Designing a minibinder against the But2 C-terminal domain

A phenylalanine in a loop is the most distinctive residue of this site, a large aromatic ring among glycines, prolines, a leucine and some acidic side chains. The target is the ubiquitin 3 binding protein But2 C-terminal domain-containing protein from Polyporales, possibly just one domain of it, and the binder is a helical miniprotein of 74 residues. All the effects described here come from scoring the interfaces of computationally predicted structures, so neither structures nor outcomes are measured.

Target sequence: MQLKFGYLFPLVSVVSALVGHAASVPTKRQYVVPSHGSIVAPSGNASIVPGAIFDFDFDSINYCESGYEPITVWLLEQEPTDADVTSDGVFPNGTYLYNFGEWLIPNFGLPAEQTPPPPPSTLTMPDFSTAAFGGLIFSNATLYLAVIETYMDCPGYVAKEYGLSSTPIIYNPIPSA

Starting binder: QRQGPTPEEKEMTKELVKMLLESPQNPEVRERLKKKIAALAEAAAGGKEFSFKFLNFIRYLEKEVAKQEEAAAQ

Predicted complex (target, then binder):
């Protein structure tokens, strides 16, 4: 029962190449499709103070017409590309600064789920200068807030696909003199 | 851009969601829901104009009822 050890993720890269490719065309297929939602807030290049609460508003396109659509929210140093997202719909360890969490968008007027709940209307920006977040010093730095949508239950029962949205933000802005 | 659901479609959506939430545990509700979905699909095929969002909802319901019927089959 080799699947019990949770080593499935590394072997799933090899095994998923075999299984996932049964449903796809090229061996190096991008799992991210061009269709994705929009980050309505924060606006592009919004200034966000470390530790501050900021508005979050994501407008999903509901690509597969699902009753519930999972999203994950991330912060990166560099603008992410579709190739940065793995077949599991994540950014690999060491490629992102922070993972804000995972939420479930209800569609069609369906009742909200609780595990996970719907996306919050605000998020809290980490203060990376604290020991808890690595003691990193950023000053007036452009970082990227990213949302990954998980597309499942598409007609034709194809493998999972993802949407990637990102927007720049200005972390730890320098106040005018 | 397609407009959102009409007031009538919003009311039907509420009713159909109630039935959908009951249908996994109640085969009689599931059968009524299936018949309503079929009637809506036939109306759309016959030319009745539904909003884009309501058509997407009907397609979602078809997928969900099919899953429930598969699970109920032994």
């Amino acid at each position: 029962m080799q699947l019990k050890f949770g080593y499935l993720f590394p072997l799933v890269s090899v095994v998923s190449a075999l299984v996932g490719h049964a449903a796809s065309v090229p061996t190096k297929r991008q799992y991210v499709v061009p269709s994705h939602g929009s980050i309505v807030a924060p606006s592009g290049n919004a200034s966000i103070v470390p530790g501050a609460i900021f508005d979050f508003d994501f407008d999903s396109i509901n690509y597969c017409e699902s009753g519930y659509e999972p999203i994950t929210v991330w912060l990166l140093e560099q603008e992410p590309t579709d190739a940065d997202v793995t077949s599991d719909g994540v950014f690999p360890n060491g490629t992102y600064l922070y993972n804000f969490g995972e939420w479930l968008i209800p569609n069609f007027g369906l009742p909200a789920e609780q595990t996970p709940p719907p996306p919050p209307s605000t998020l809290t920006m980490p203060d990376f200068s604290t020991a808890a977040f690595g003691g990193l010093i950023f000053s007036n730095a452009t970082l990227y807030l990213a949302v990954i949508e998980t597309y499942m239950d598409c007609p034709g029962y194809v493998a999972k696909e993802y949407g990637l949205s990102s927007t720049p933000i200005i972390y730890n802005p320098i106040p005018s003199a | 851009q397609r407009q959102g659901p009409t007031p009538e479609e919003k009311e039907m959506t509420k009713e159909l969601v109630k039935m959908l939430l009951e249908s996994p545990q109640n085969p009689e509700v599931r059968e009524r829901l299936k018949k309503k979905i079929a009637a809506l699909a036939e109306a759309a095929a016959g030319g009745k104009e539904f909003s884009f969002k309501f058509l997407n909802f009907i397609r979602y319901l078809e997928k969900e009822v099919a899953k429930q019927e598969e699970a109920a089959a032994q």

That phenylalanine is target F108. In the starting model, binder helix 3 puts N56, F57 and Y60 against it, and Y60 also reaches target S66, G67 and L110. Binder N56 and R59 meet target E65, the latter through a salt bridge, while binder K63 hydrogen bonds to the target backbone at C64 and D153. From helix 1, V17 rests on target L110 and L21 on target P111. Each trial modifies the running best, initially this design.

Trial 1. Predicted binding after L20M/F57K is weaker. Binder L20, on helix 1, only grazes target L110, whereas F57 lies against target F108. The variant cannot be placed on the target with confidence, so there are no new contacts to read. Trading an aromatic ring for a charged lysine plausibly costs hydrophobic packing, but the methionine may contribute too. Neither substitution is kept.

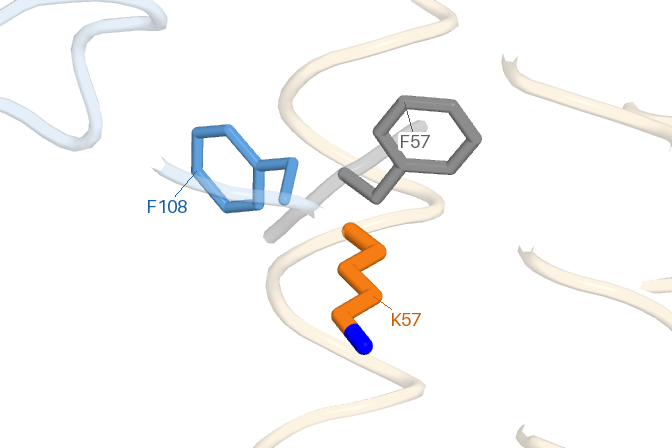
Binder substitution F57K beside target F108, with the old side chain in gray, the new one in orange and target residues in blue. The close-ups each come from a single predicted structure, whose polar contacts are dashed; a bond that most other predictions lack is treated as absent in the text.

Trial 2. With V17Y, the binder may well bind the target less avidly. The compact valine on helix 1 sits against target L110, and with tyrosine there no reliable pose emerges. My inference is that the space suits a small hydrophobic group and cannot easily take a long phenolic side chain. V17 stays.

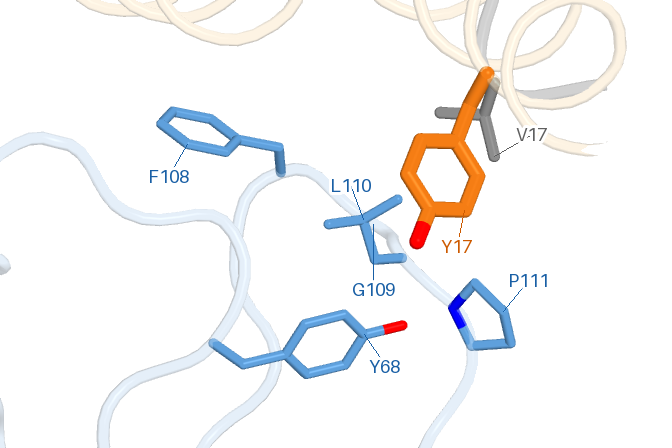
V17Y overlaid on the earlier pose, with target Y68, F108, G109, L110 and P111.

Trial 3. The model suggests that F57E leaves affinity for the target lower than before. This time position 57 changes alone, and that is enough to leave the binding mode uncertain. Glutamate offers target F108 a carboxylate in place of a nonpolar ring, and burying that charge would mean stripping away its water. The starting design remains the running best.

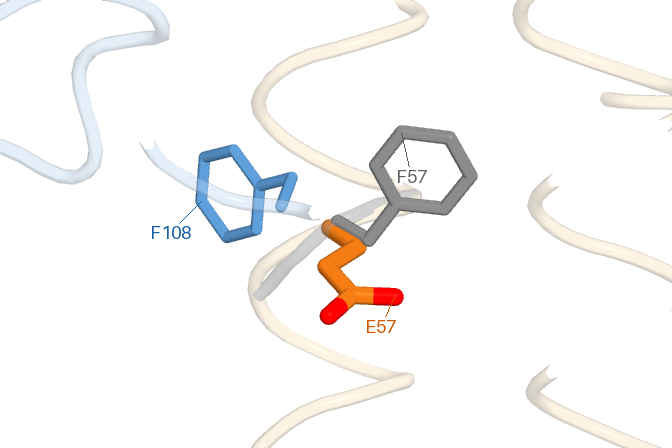
F57E overlaid on the earlier pose, next to target F108.

Trial 4. Following L21K/F57Y, this binder is expected to bind the target more weakly. Binder L21 normally covers target P111 and F57 meets target F108, but the variant has no dependable pose. Lysine brings charge to a nonpolar contact, while tyrosine keeps the ring and adds a hydroxyl that needs room and a partner. Either could be responsible, and both are dropped.

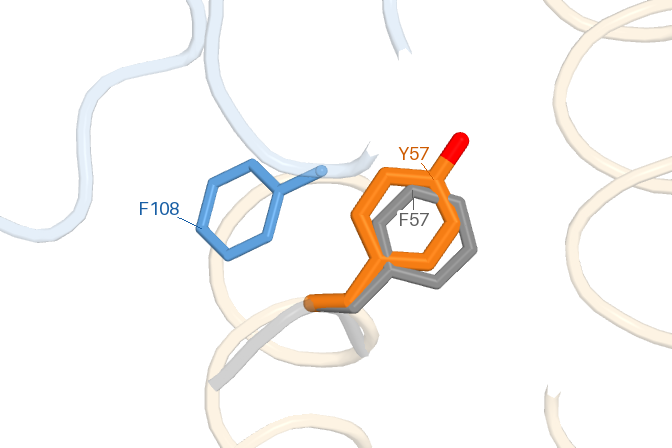
F57Y overlaid on the earlier pose, beside target F108.

Trial 5. Against the running best, K53W/K63Y likely wins on binding. Both positions are on helix 3. K53 only brushes target F108, whereas W53 packs against it. Y63 gives up the lysine's backbone hydrogen bonds, but makes its own hydrogen bond to target D153 and lays its ring along D153, C154 and P155. The pose shifts, and binder K67 comes to rest on D153 too. Broad aromatic faces probably cover these loops better than flexible lysines do, although the gain cannot be divided between the substitutions. This becomes the running best.

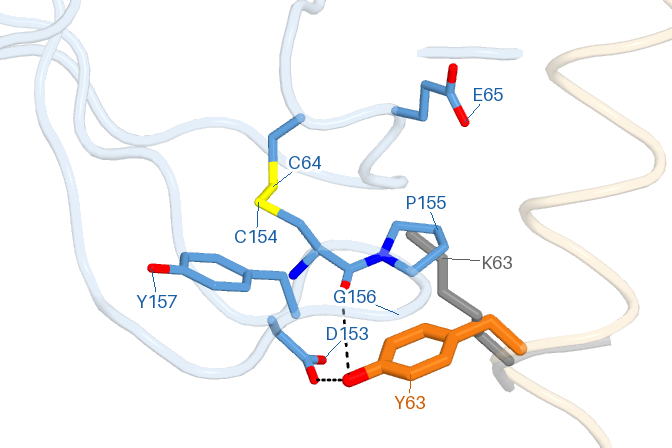
K63Y with target C64, E65 and the stretch from D153 to Y157.

Trial 6. Computed binding after F57Q/Y60L is much weaker. Binder F57 and Y60 both contact target F108, and Y60 also spans S66, G67 and L110. With a polar amide and a shorter aliphatic group in their places, the model finds no convincing complex. Losing both rings probably hollows out the middle of the interface, though Y60's own share is not isolated. Both aromatics stay.

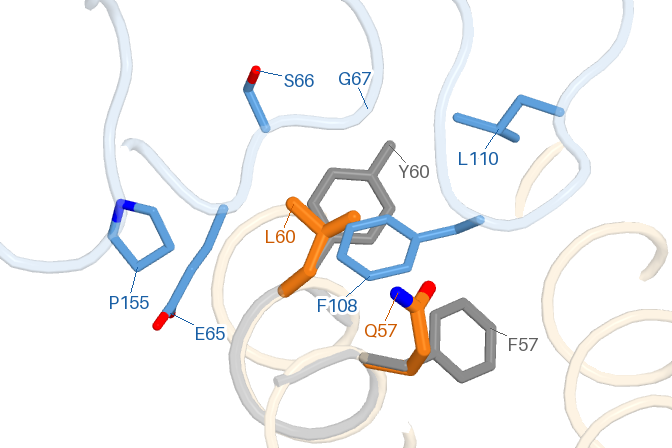
F57Q/Y60L overlaid on the earlier pose, with target E65, S66, G67, F108, L110 and P155.

Trial 7. With E64Q, the binder may well bind the target far less avidly. Binder E64, on helix 3, sits close to target D153, a pairing of like charges. Glutamine should relieve any repulsion while keeping much the same shape, yet the pose becomes unreliable. The contacts do not explain this result. E64 is retained.

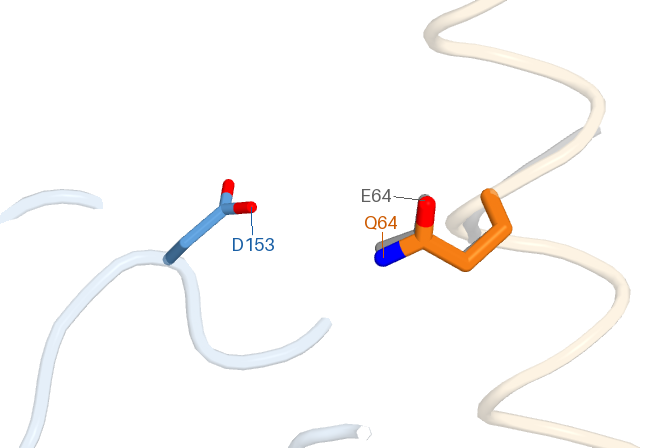
E64Q overlaid on the earlier pose, near target D153.

Trial 8. The model suggests that F57H leaves affinity for the target far lower than before. Histidine keeps a flat aromatic ring at the spot facing target F108, but a smaller and more polar one, and no trustworthy pose results. Taken with F57E, this implies that the position needs something like phenylalanine's size and nonpolar surface, with aromaticity alone being insufficient. The running best is unchanged.

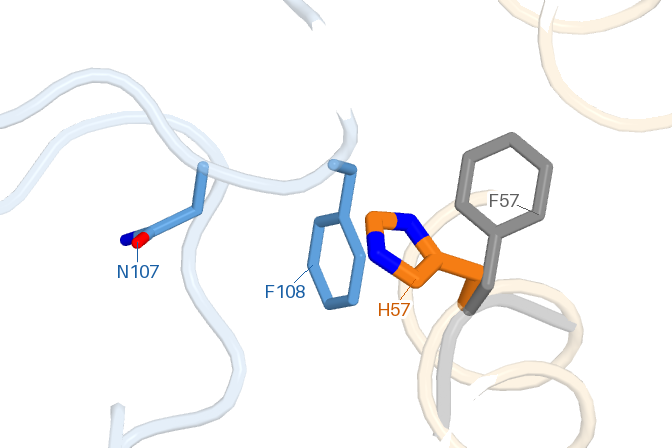
F57H overlaid on the earlier pose, with target N107 and F108.

Trial 9. Following R59A/Y63F, this binder is predicted to bind the target more weakly. Binder R59 lies along target E65 and forms a salt bridge with it, while A59 makes only glancing contact with E65 and P155. F63 still covers target D153, C154 and P155, but lacks the hydroxyl to hydrogen bond with D153. The pose shifts, taking binder E64 and K67 away from D153. The lost polar interactions with the target's acids are a reasonable explanation, though their separate costs are unknown. R59 and Y63 stay.

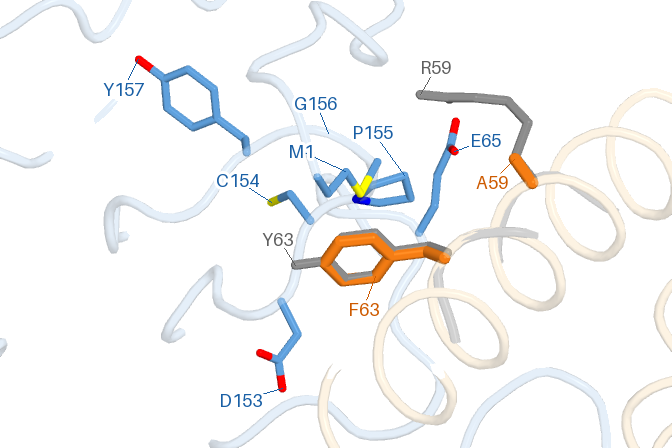
R59A/Y63F, with the old binder laid onto the new pose, near target E65 and D153 through Y157.

Trial 10. Against the running best, E64S likely loses on binding, and by a wide margin. Serine, like glutamine, removes the negative charge beside target D153, and again the binder has no well-defined placement. Neutral side chains of quite different sizes thus fare alike. The glutamate might help hold helix 3 or a neighboring side chain in position, but that is a guess the interface contacts cannot settle. E64 stays.

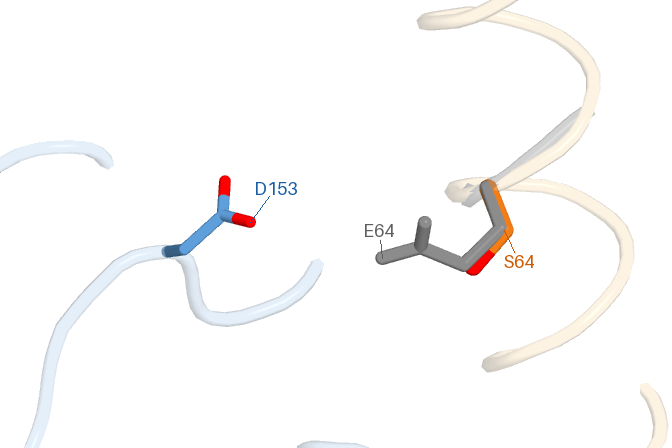
E64S overlaid on the earlier pose, near target D153.

Trial 11. Modelled binding after L21F/W53M is much weaker. Binder L21 contacts target P111 and W53 contacts target F108, and the variant yields no credible pose. Both replacements are hydrophobic, so shape may matter here: phenylalanine could crowd the proline, or methionine could fail to replace the broad indole face. The trial cannot tell these apart, and neither substitution is carried forward.

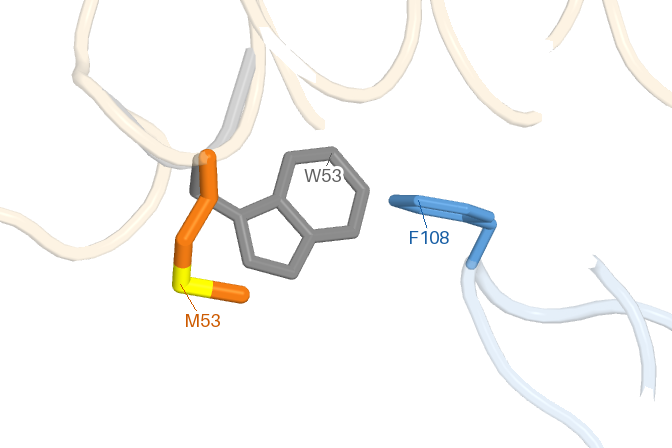
W53M overlaid on the earlier pose, beside target F108.

Trial 12. With F57I/R59K, the binder may well bind the target much less avidly. These look like conservative swaps, keeping a hydrophobe opposite target F108 and a positive charge opposite target E65, but the docking becomes uncertain. Isoleucine is branched and has no flat face, while lysine lacks arginine's reach and its planar hydrogen-bonding group. Either difference could matter, and the pair is discarded.

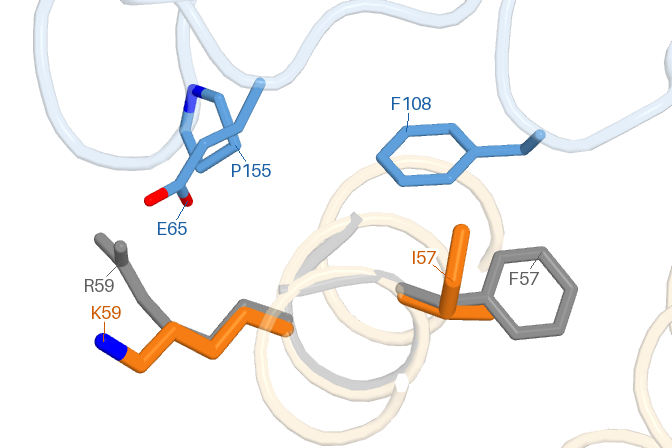
F57I/R59K overlaid on the earlier pose, with target E65, F108 and P155.

Trial 13. The model suggests that T13N leaves affinity for the target far higher than before. Binder T13, on helix 1, hardly reaches target F108, whereas N13 hydrogen bonds to its backbone. Loops often leave backbone groups available, and asparagine's amide extends farther than threonine's hydroxyl. Since this is a lone substitution, the gain belongs to it, most plausibly through that new bond. It joins the running best.

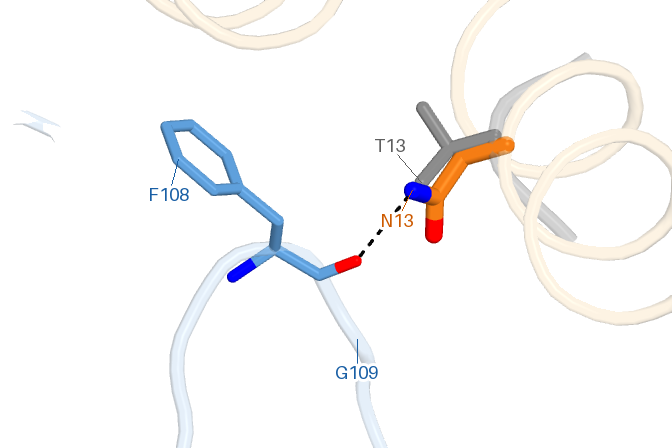
T13N with target F108 and G109.

Trial 14. Following L21A/F57M, this binder is expected to bind the target far more weakly. Alanine removes most of the side chain that meets target P111, and methionine puts a flexible chain where a rigid ring meets target F108. Even with N13 present, the model cannot settle on a pose. Reduced packing at either spot could account for it, so L21 and F57 both stay.

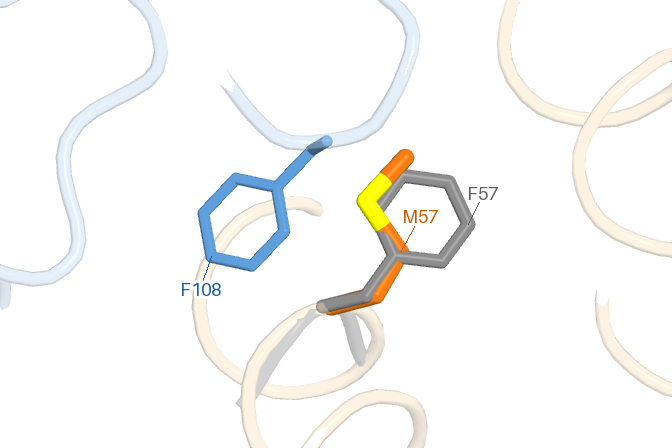
F57M overlaid on the earlier pose, beside target F108.

Trial 15. Against the running best, L20F/N56S likely wins on binding. Binder L20 only skims target L110, while the larger F20 packs against it properly. On helix 3, S56 keeps the asparagine's contacts with target E65 and F108 and adds a hydrogen bond to E65. Fuller hydrophobic coverage and a well-placed hydroxyl could each help, and neither is tested alone. Both are kept.

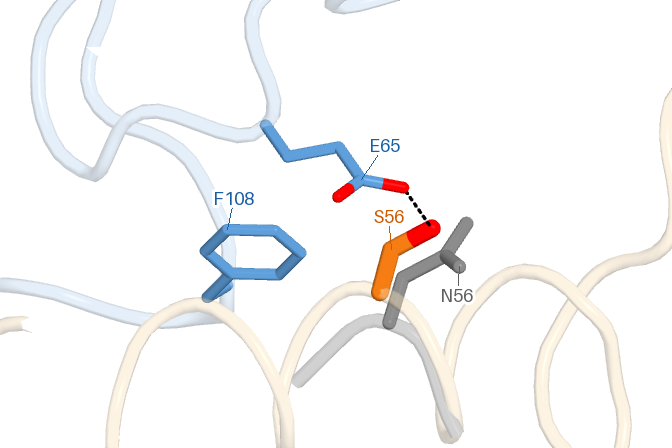
N56S with target E65 and F108.

The best design overall carries T13N/L20F/K53W/N56S/K63Y. Its predicted binding is far better than that of the starting design, and its interface is modelled with confidence.

Final binder: QRQGPTPEEKEMNKELVKMFLESPQNPEVRERLKKKIAALAEAAAGGKEFSFWFLSFIRYLEYEVAKQEEAAAQ

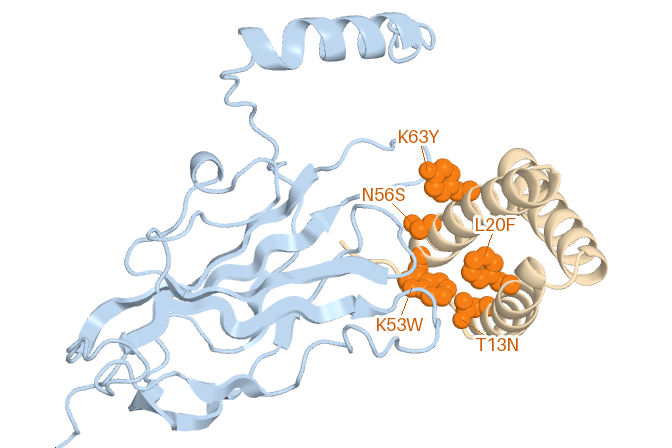
The final complex, with the target in pale blue, the binder in pale orange and the side chains that differ from the start as orange spheres.

So what does this target want? The predictions favor surrounding target F108 with aromatic side chains, here binder W53, F57 and Y60, while N13 hydrogen bonds to its backbone. N13 is the clearest single gain. Next door, target L110 and P111 suit fitted hydrophobes: a compact V17, a larger F20 and a leucine at 21. The acidic side of the site suits polar partners, with binder S56 and R59 engaging target E65, and Y63 and K67 engaging target D153 through a hydrogen bond and a salt bridge respectively. The Y63 ring also covers target C154 and P155.

The predictions argue against a bulky tyrosine at binder position 17 and against stripping the polar groups from 59 and 63 together. They also disfavor replacing F57, since every variant that does so fares worse, although only glutamate and histidine are tested alone. The same caution applies to L21, which is only ever changed alongside another residue. Finally, they favor keeping E64 despite its closeness to target D153, because both attempts to neutralize it sharply weaken computed binding.